A minibinder against a YHS domain-containing protein

The surface covered by the binder had two parts: a leucine-rich helix near the target's N-terminus, and a more polar patch of loops and strands bearing several lysines. The target was a YHS domain-containing protein from Bacteroidota, possibly one domain of it, and the binder was a helical protein of 94 residues.

Target sequence: MKNLLYVALFLLSTQSFAQNSDFYTEKGYAVMGYDVVAYFDNHAVAGNKAKYSYKYDGVLFAFSTTENLNKFKADPKQYLPQYGGHCSYAMATKGSKVSPDPEVFEIRDGKLHLFHRKKGLENWLEEGPEKLRDQADKNWAKLTKKE

Starting binder sequence: QTLIEVFKENLEENREFIRREEPEIFEQFDKLSRAVLAIIDDISQESFLRMYEAYLDLKEEEDPSPEMYEEFEREVENNPEFLELVERVIRALQ

Predicted structure:
């Protein structure tokens, strides 16, 4: 019994991923396991963690198709969510890491933005998304600066 | 790439790290890793994912209680494919 527990824990612990990643993660997966490539086709869909997982920068990503997995592998930076997938509005207005609702997003200038809830996206659009993006970029740089 | 394939890549990366950084335990780590790699493909991706998620529930607690460890052990016992994998690894190390 003890040996069973120790071997099981050893086997699974080798999946330890770096915890100093800037991505919002749940159970090791960025964006709650949603397919980050699919957003660029205007689809918010959960990936298949068992079939289509890929480790990038110490974090797991899941995809809904082999094609999307391969697109991400070929050029990950094209599909990464802004601000690690944290709410763009909260990043702009508070400089805070706030969890996303993976169903609430916008693609702007070829970049994926996620939001905590619909009201955050509405405020983002009403208050000037380009201005808020500039502020969010500045705030994100401060939070992720390694000194 | 499947979750088991990611696991295998992580295990190989960890093997190289341990050889370099913790040589005192490398031989035991390597022996266990080889036993796991020899049989890990016999478990389904879904059974492995279930156990991985159960492990992460335990790991998310900073100081897991004895009850949480007992629940994890029950999850292993209630996953016959994973239980068989663990038992085969134990036998292979003897």
């Amino acid at each position: 019994m003890k040996n069973l527990l120790y071997v099981a824990l050893f086997l699974l612990s080798t999946q330890s991923f770096a915890q100093n990643s800037d991505f919002y993660t749940e159970k090791g997966y960025a964006v709650m396991g949603y397919d980050v490539v699919a957003y660029f086709d205007n689809h918010a869909v959960a990936g298949n963690k068992a079939k289509y997982s890929y480790k990038y920068d110490g974090v797991l990503f899941a995809f809904s198709t082999t094609e999307n997995l391969n697109k991400f592998k070929a050029d990950p930076k094209q599909y990464l969510p802004q601000y690690g997938g944290h709410c763009s509005y909260a990043m702009a207005t508070k400089g805070s890491k706030v969890s996303p609702d993976p169903e609430v997003f916008e693609i702007r200038d070829g970049k994926l933005h996620l939001f905590h809830r619909k009201k955050g996206l509405e405020n983002w659009l009403e208050e000037g998304p380009e201005k808020l993006r500039d502020q969010a970029d500045k705030n994100w740089a401060k939070l992720t600066k390694k000194e | 790439q499947t979750l088991i394939e990611v696991f295998k890549e992580n295990l190989e990366e960890n093997r190289e790290f341990i050889r370099r950084e913790e040589p005192e335990i490398f031989e035991q780590f390597d022996k266990l890793s080889r036993a796991v790699l020899a049989i890990i493909d016999d478990i389904s991706q879904e059974s492995f994912l279930r156990m991985y998620e159960a492990y992460l529930d335990l790991k998310e607690e900073e100081d897991p209680s004895p009850e949480m460890y007992e629940e994890f052990e029950r999850e292993v016992e209630n996953n016959p494919e994973f239980l068989e994998l663990v038992e085969r690894v134990i036998r292979a190390l003897q």

All structures and binding outcomes described here were computed, not measured. Each design added mutations to the baseline, the best binder up to that point, and was compared with it. The starting binder served as the first baseline.

The first design carried F48T, in the binder's third helix, where the phenylalanine had rested against target L12. With F48T in place, predicted binding fell. No reliable pose emerged, but a small polar threonine would probably cover a leucine less well than an aromatic ring.

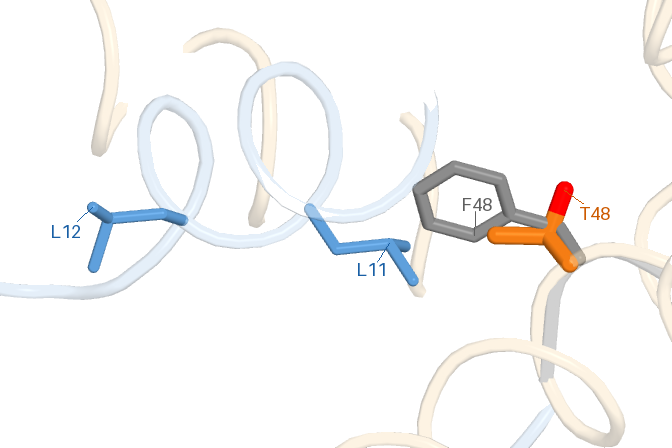
F48T beside target L11 and L12, with the old side chain in gray, the new one in orange and target residues in blue. The close-ups each come from a single predicted structure, whose polar contacts are dashed; some don't hold up in repeat predictions, and the text doesn't count them.

L3D/S33N altered the first and second helices. Binder L3 had formed a backbone hydrogen bond with target A50, while S33 had no consistent partner. Set against the baseline, the variant was predicted to be inferior. Its placement was uncertain. Aspartate retains the backbone groups, so its charge may have been unwelcome, although S33N could equally have been responsible.

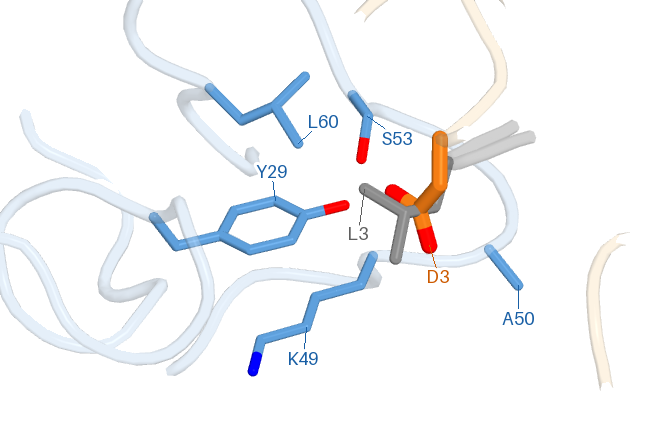
L3D with target Y29, K49, A50, S53 and L60.

F7E/F82L replaced two binder rings: F7 had touched target L11 and Q15, and F82, in the fifth helix, target A8, L11 and L12. Predicted binding after F7E/F82L was weaker. The complex could not be modelled with confidence. Either a charge beside the target's leucines or a smaller side chain over them could account for the loss.

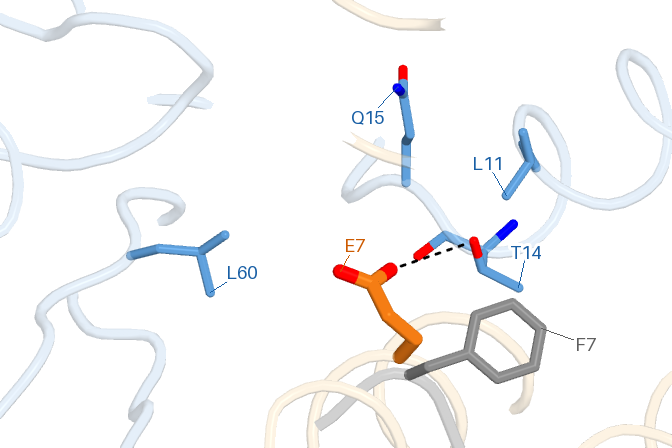
F7E with target L11, T14, Q15 and L60.

E13D/L49I involved the target's lysines. Binder E13 had made a salt bridge with target K55, and binder L49 had leaned on target K49. Computed affinity following these mutations turned out lower, with no dependable pose. Both preserved chemical character, so the shorter reach of aspartate or the branching of isoleucine may have mattered.

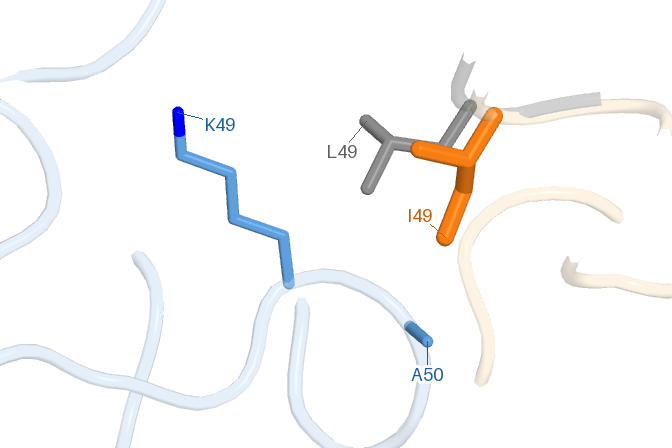
L49I beside target K49 and A50.

L3G/Y52W removed the side chain from binder L3, the backbone partner of target A50, and enlarged binder Y52, which had lain against target L12, Q15 and L60. This binder was expected to grip the target worse. Its position was unresolved. Glycine might have loosened the first helix, or tryptophan might have crowded the site.

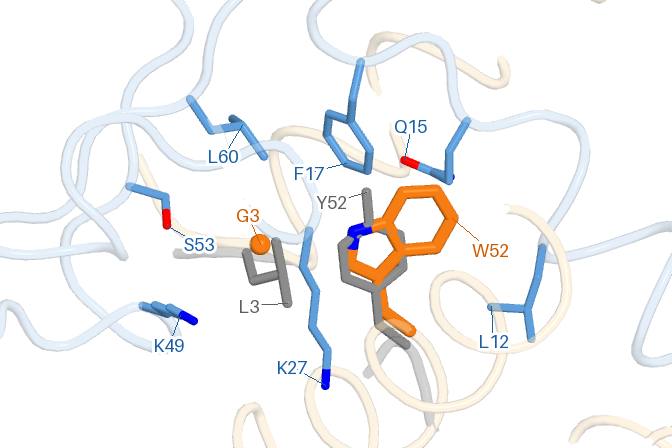
Y52W and L3G with target L12, Q15, F17, K27, K49, S53 and L60.

F7Y/V76F added a hydroxyl to binder F7, the neighbour of target L11 and Q15, and enlarged V76 in the fourth helix, which had touched target L4. The pair seemed to enhance predicted affinity and became the baseline. Binder Y7 stayed against target L11 and hydrogen-bonded to its backbone, while F76 spread across target L4, L5 and A8, although binder F82, L83 and L85 each gave up some contact. The polar anchor and the broader nonpolar cover were both plausible contributors, and this design could not separate them.

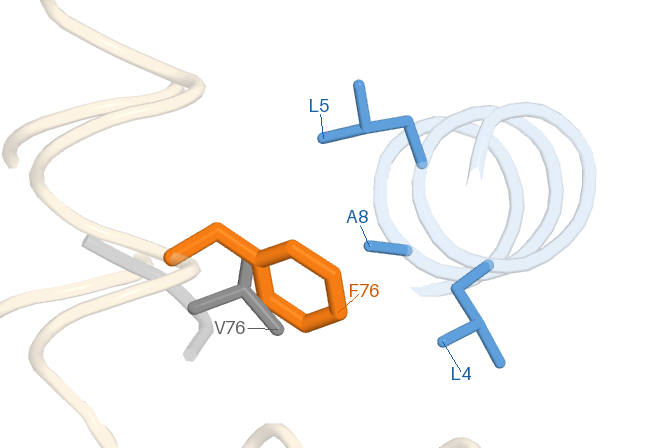
V76F beside target L4, L5 and A8.

F72Y added a hydroxyl in the fourth helix, where the phenylalanine had met target L5, L9 and L12. With F72Y in place, modelled binding dropped. The tyrosine kept only target L5, and contacts shifted elsewhere. Probably the hydroxyl found no partner among the leucines and displaced the ring.

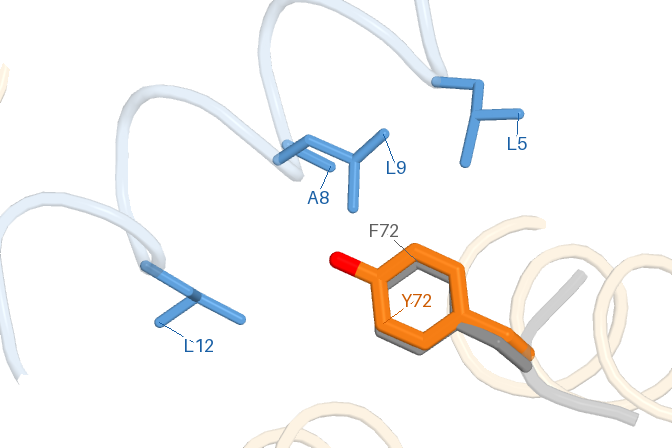
F72Y among target L5, A8, L9 and L12.

L3Q/E87I changed binder L3, with its backbone bond to target A50, and E87 in the fifth helix, which had touched target L4. Compared with the baseline, its predicted binding was far inferior, and no trustworthy pose was obtained. Every replacement of L3 had now accompanied a loss, suggesting a role for the leucine side chain, but none had been tested alone.

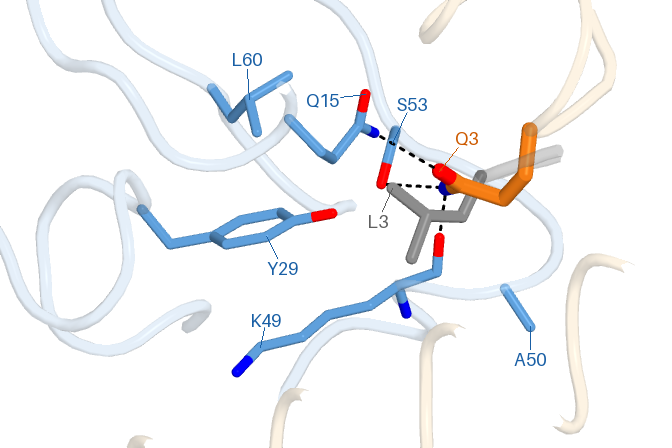
L3Q with target Q15, Y29, K49, A50, S53 and L60.

F76Y modified the binder ring that covered target L4, L5 and A8. Binding after F76Y was computed to be weaker. There was no firm pose to inspect, but as at position 72, a hydroxyl was probably costly to bury against purely hydrocarbon side chains.

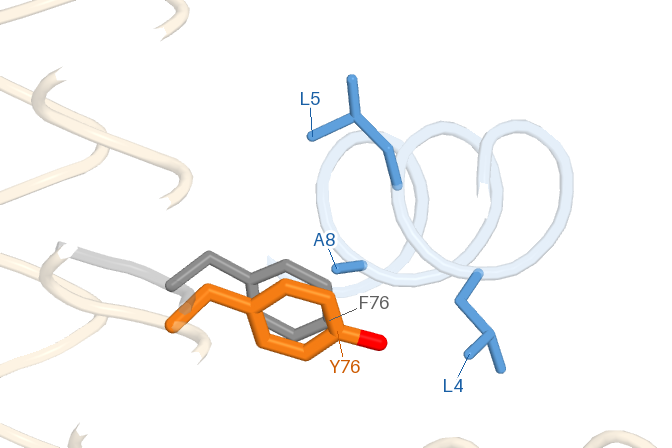
F76Y beside target L4, L5 and A8.

F29Q/E46I replaced F29 of the second helix, which had rested on target F10, and E46 of the third, which had only grazed target A50. Predicted affinity turned out essentially unchanged, and the baseline was kept. Binder Q29 merely brushed target F10, and I46 remained marginal. The lost ring contact was apparently dispensable, unless the two mutations offset each other.

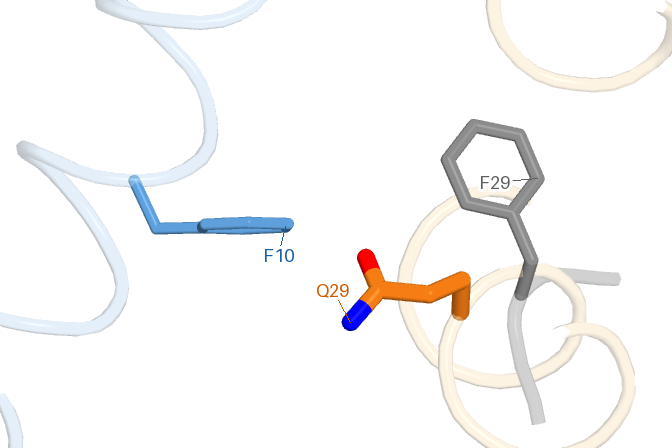
F29Q beside target F10.

L56Y lay in the third helix, where the leucine had contacted target K27. With L56Y, the binder was predicted to grip the target better, and it became the baseline. The tyrosine reached target K27 and G28, while binder Y52 gained a hydrogen bond to the K27 backbone and contact with target Y29. Some packing on target L9 and L12 was lost. A ring with a polar tip plausibly suited this loop, lying along the lysine's hydrocarbon stem while tolerating water.

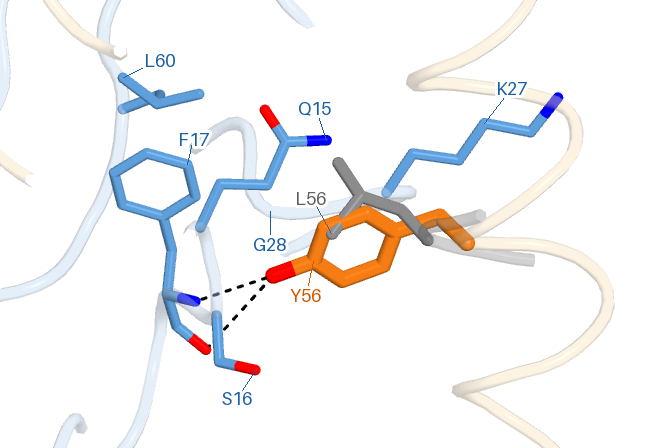
L56Y with target Q15, S16, F17, K27, G28 and L60.

L32V shortened a second-helix residue that had touched target F10 and L11. It seemed to leave predicted affinity intact and was not retained. The valine only just reached target F10. Together with the F29Q design, this suggested that close packing on F10 contributed little.

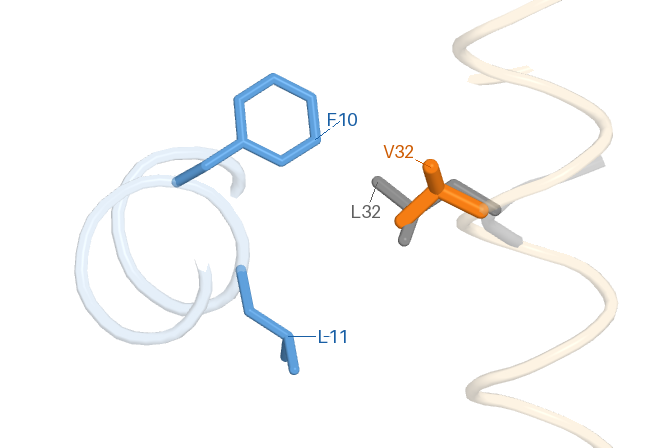
L32V beside target F10 and L11.

Q45F placed a ring in the third helix, where the glutamine had lain against target A50. With Q45F in place, predicted binding fell sharply. The phenylalanine still touched A50, so the contacts did not explain the loss; bulk or hydrophobicity may have been unsuitable beside this loop.

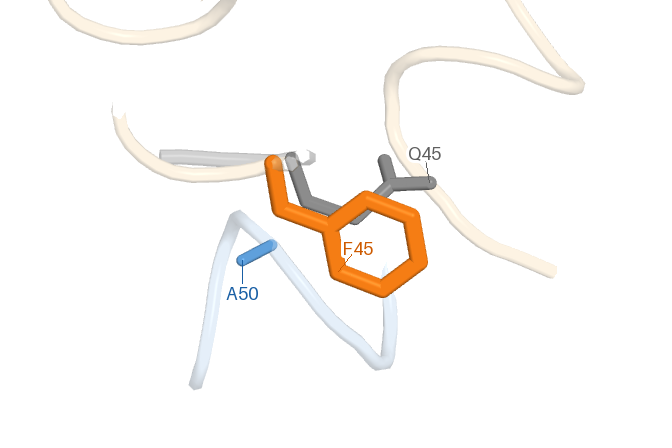
Q45F beside target A50.

Q45W put a larger ring in place of the same glutamine next to target A50. Against the baseline, its computed binding was far inferior. The tryptophan touched target A50 and K51, but binder Y52 lost target Y29, and binder E60 lost a hydrogen bond to the backbone of target K27. The ring may have disturbed the seating of the third helix despite its own wider contact.

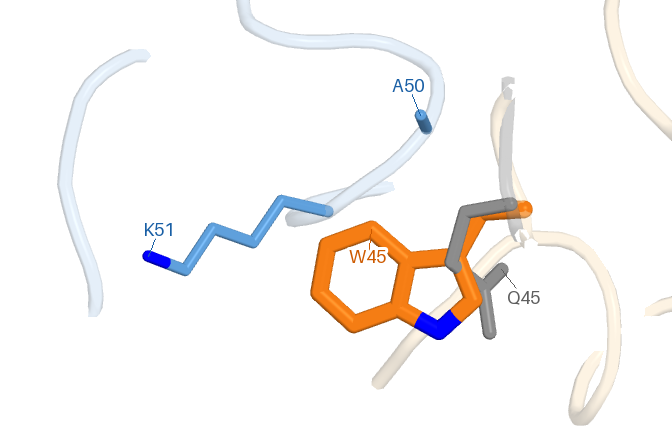
Q45W beside target A50 and K51.

E73R reversed the charge of a fourth-helix residue that had touched target L5. Predicted binding after E73R was about the same, and the baseline stood. Arginine kept that contact, presumably because either side chain could offer its stem to the leucine and its charge to water.

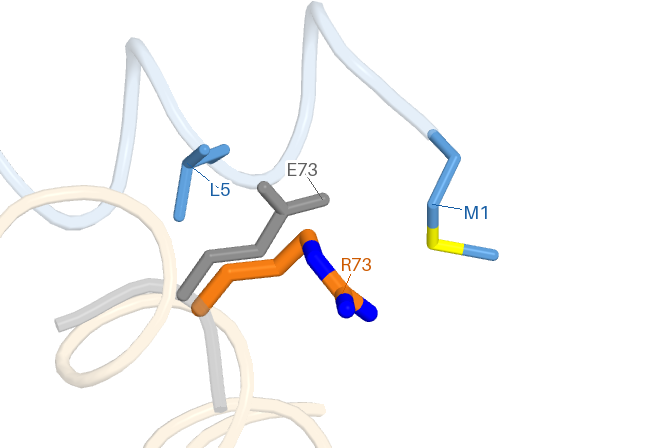
E73R near target M1 and L5.

Q45N shortened the binder glutamine adjoining target A50 by one methylene. Modelled affinity following Q45N turned out higher, making this the baseline. Asparagine still touched A50, binder E46 and L49 now joined it, and binder F48 regained target L12. A smaller polar residue probably let the helix settle closer, consistent with the losses from both aromatic replacements.

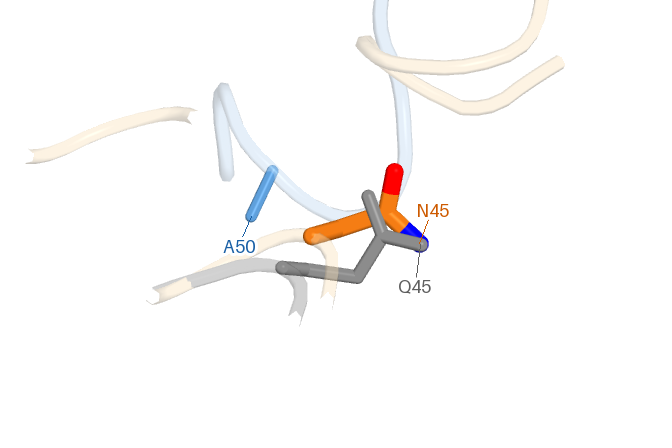
Q45N beside target A50.

E73L removed the charge from the binder residue next to target L5. With E73L, the binder was expected to grip the target worse. The leucine touched target L4 as well as L5, but binder F76 lost target M1, and the E60 hydrogen bond to target K27 disappeared. Since glutamate and arginine had performed alike, the position seemed to prefer a long side chain with a water-compatible end.

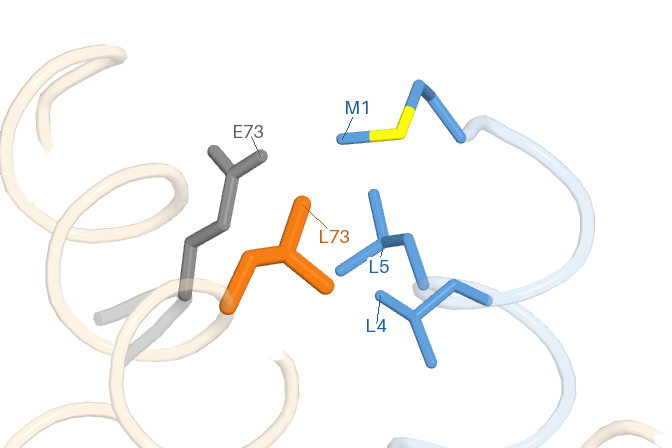
E73L near target M1, L4 and L5.

Y7F/F72Y took a hydroxyl from one binder ring and gave one to another. Y7 had hydrogen-bonded to target T14 and the backbone of target L11, and F72 had packed against target L5, L9 and L12. The combination seemed to diminish predicted affinity. The pose shifted, leaving binder F7 against target F17 and Y72 without a consistent partner. F72Y had already been unfavorable alone, so the cost of losing the Y7 hydroxyl remained uncertain.

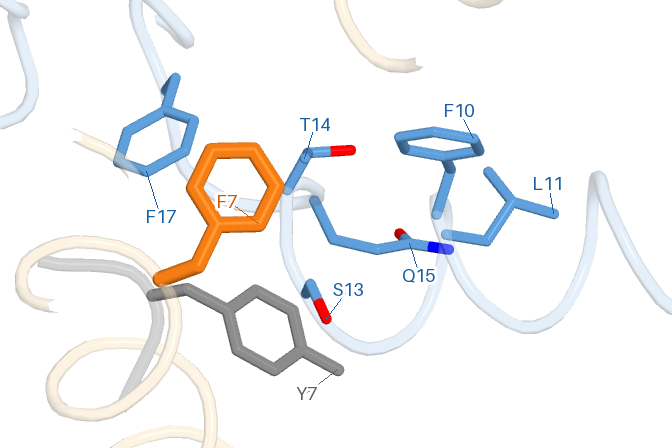
Y7F with target F10, L11, S13, T14, Q15 and F17.

The best design overall was the baseline carrying F7Y/Q45N/L56Y/V76F. It had a confidently modelled interface and was predicted to bind far better than the starting binder.

Final binder sequence: QTLIEVYKENLEENREFIRREEPEIFEQFDKLSRAVLAIIDDISNESFLRMYEAYYDLKEEEDPSPEMYEEFEREFENNPEFLELVERVIRALQ

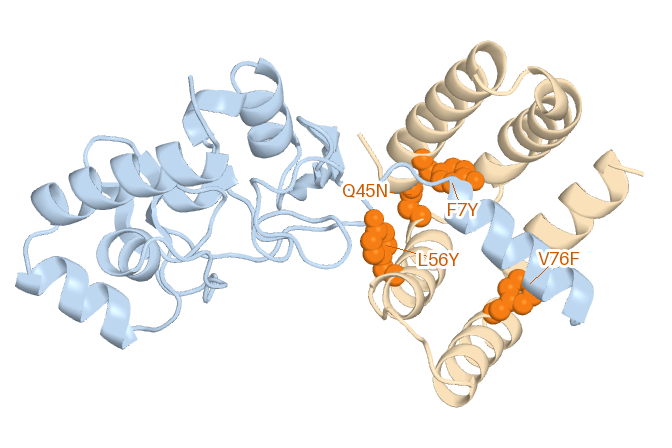
The final complex, with the target in pale blue, the binder in pale orange and the side chains that differ from the start as orange spheres.

On the target's N-terminal helix, the predictions favored broad nonpolar cover from binder F48, F72 and F76, supported in the model by F82, V86 and I90. They disfavored threonine at 48 and tyrosine at 72 or 76. Tyrosine was accommodated where its hydroxyl had partners, as at binder position 7 near the end of that helix, although its benefit was never isolated. Binder position 73 did better with either charge than with leucine, while positions 29 and 32, facing target F10, tolerated smaller residues.

On the loops and strands, the predictions favored tyrosine at binder position 56, against target K27, and a small polar residue at 45, against target A50, where aromatic rings were strongly disfavored. Binder L3, E13, L49 and Y52 also contacted this patch and appeared worth keeping, though they were only changed in paired mutations. Overall, the models favored hydrocarbon against the target's leucines, polar groups within reach of a partner or water, and little bulk beside target A50.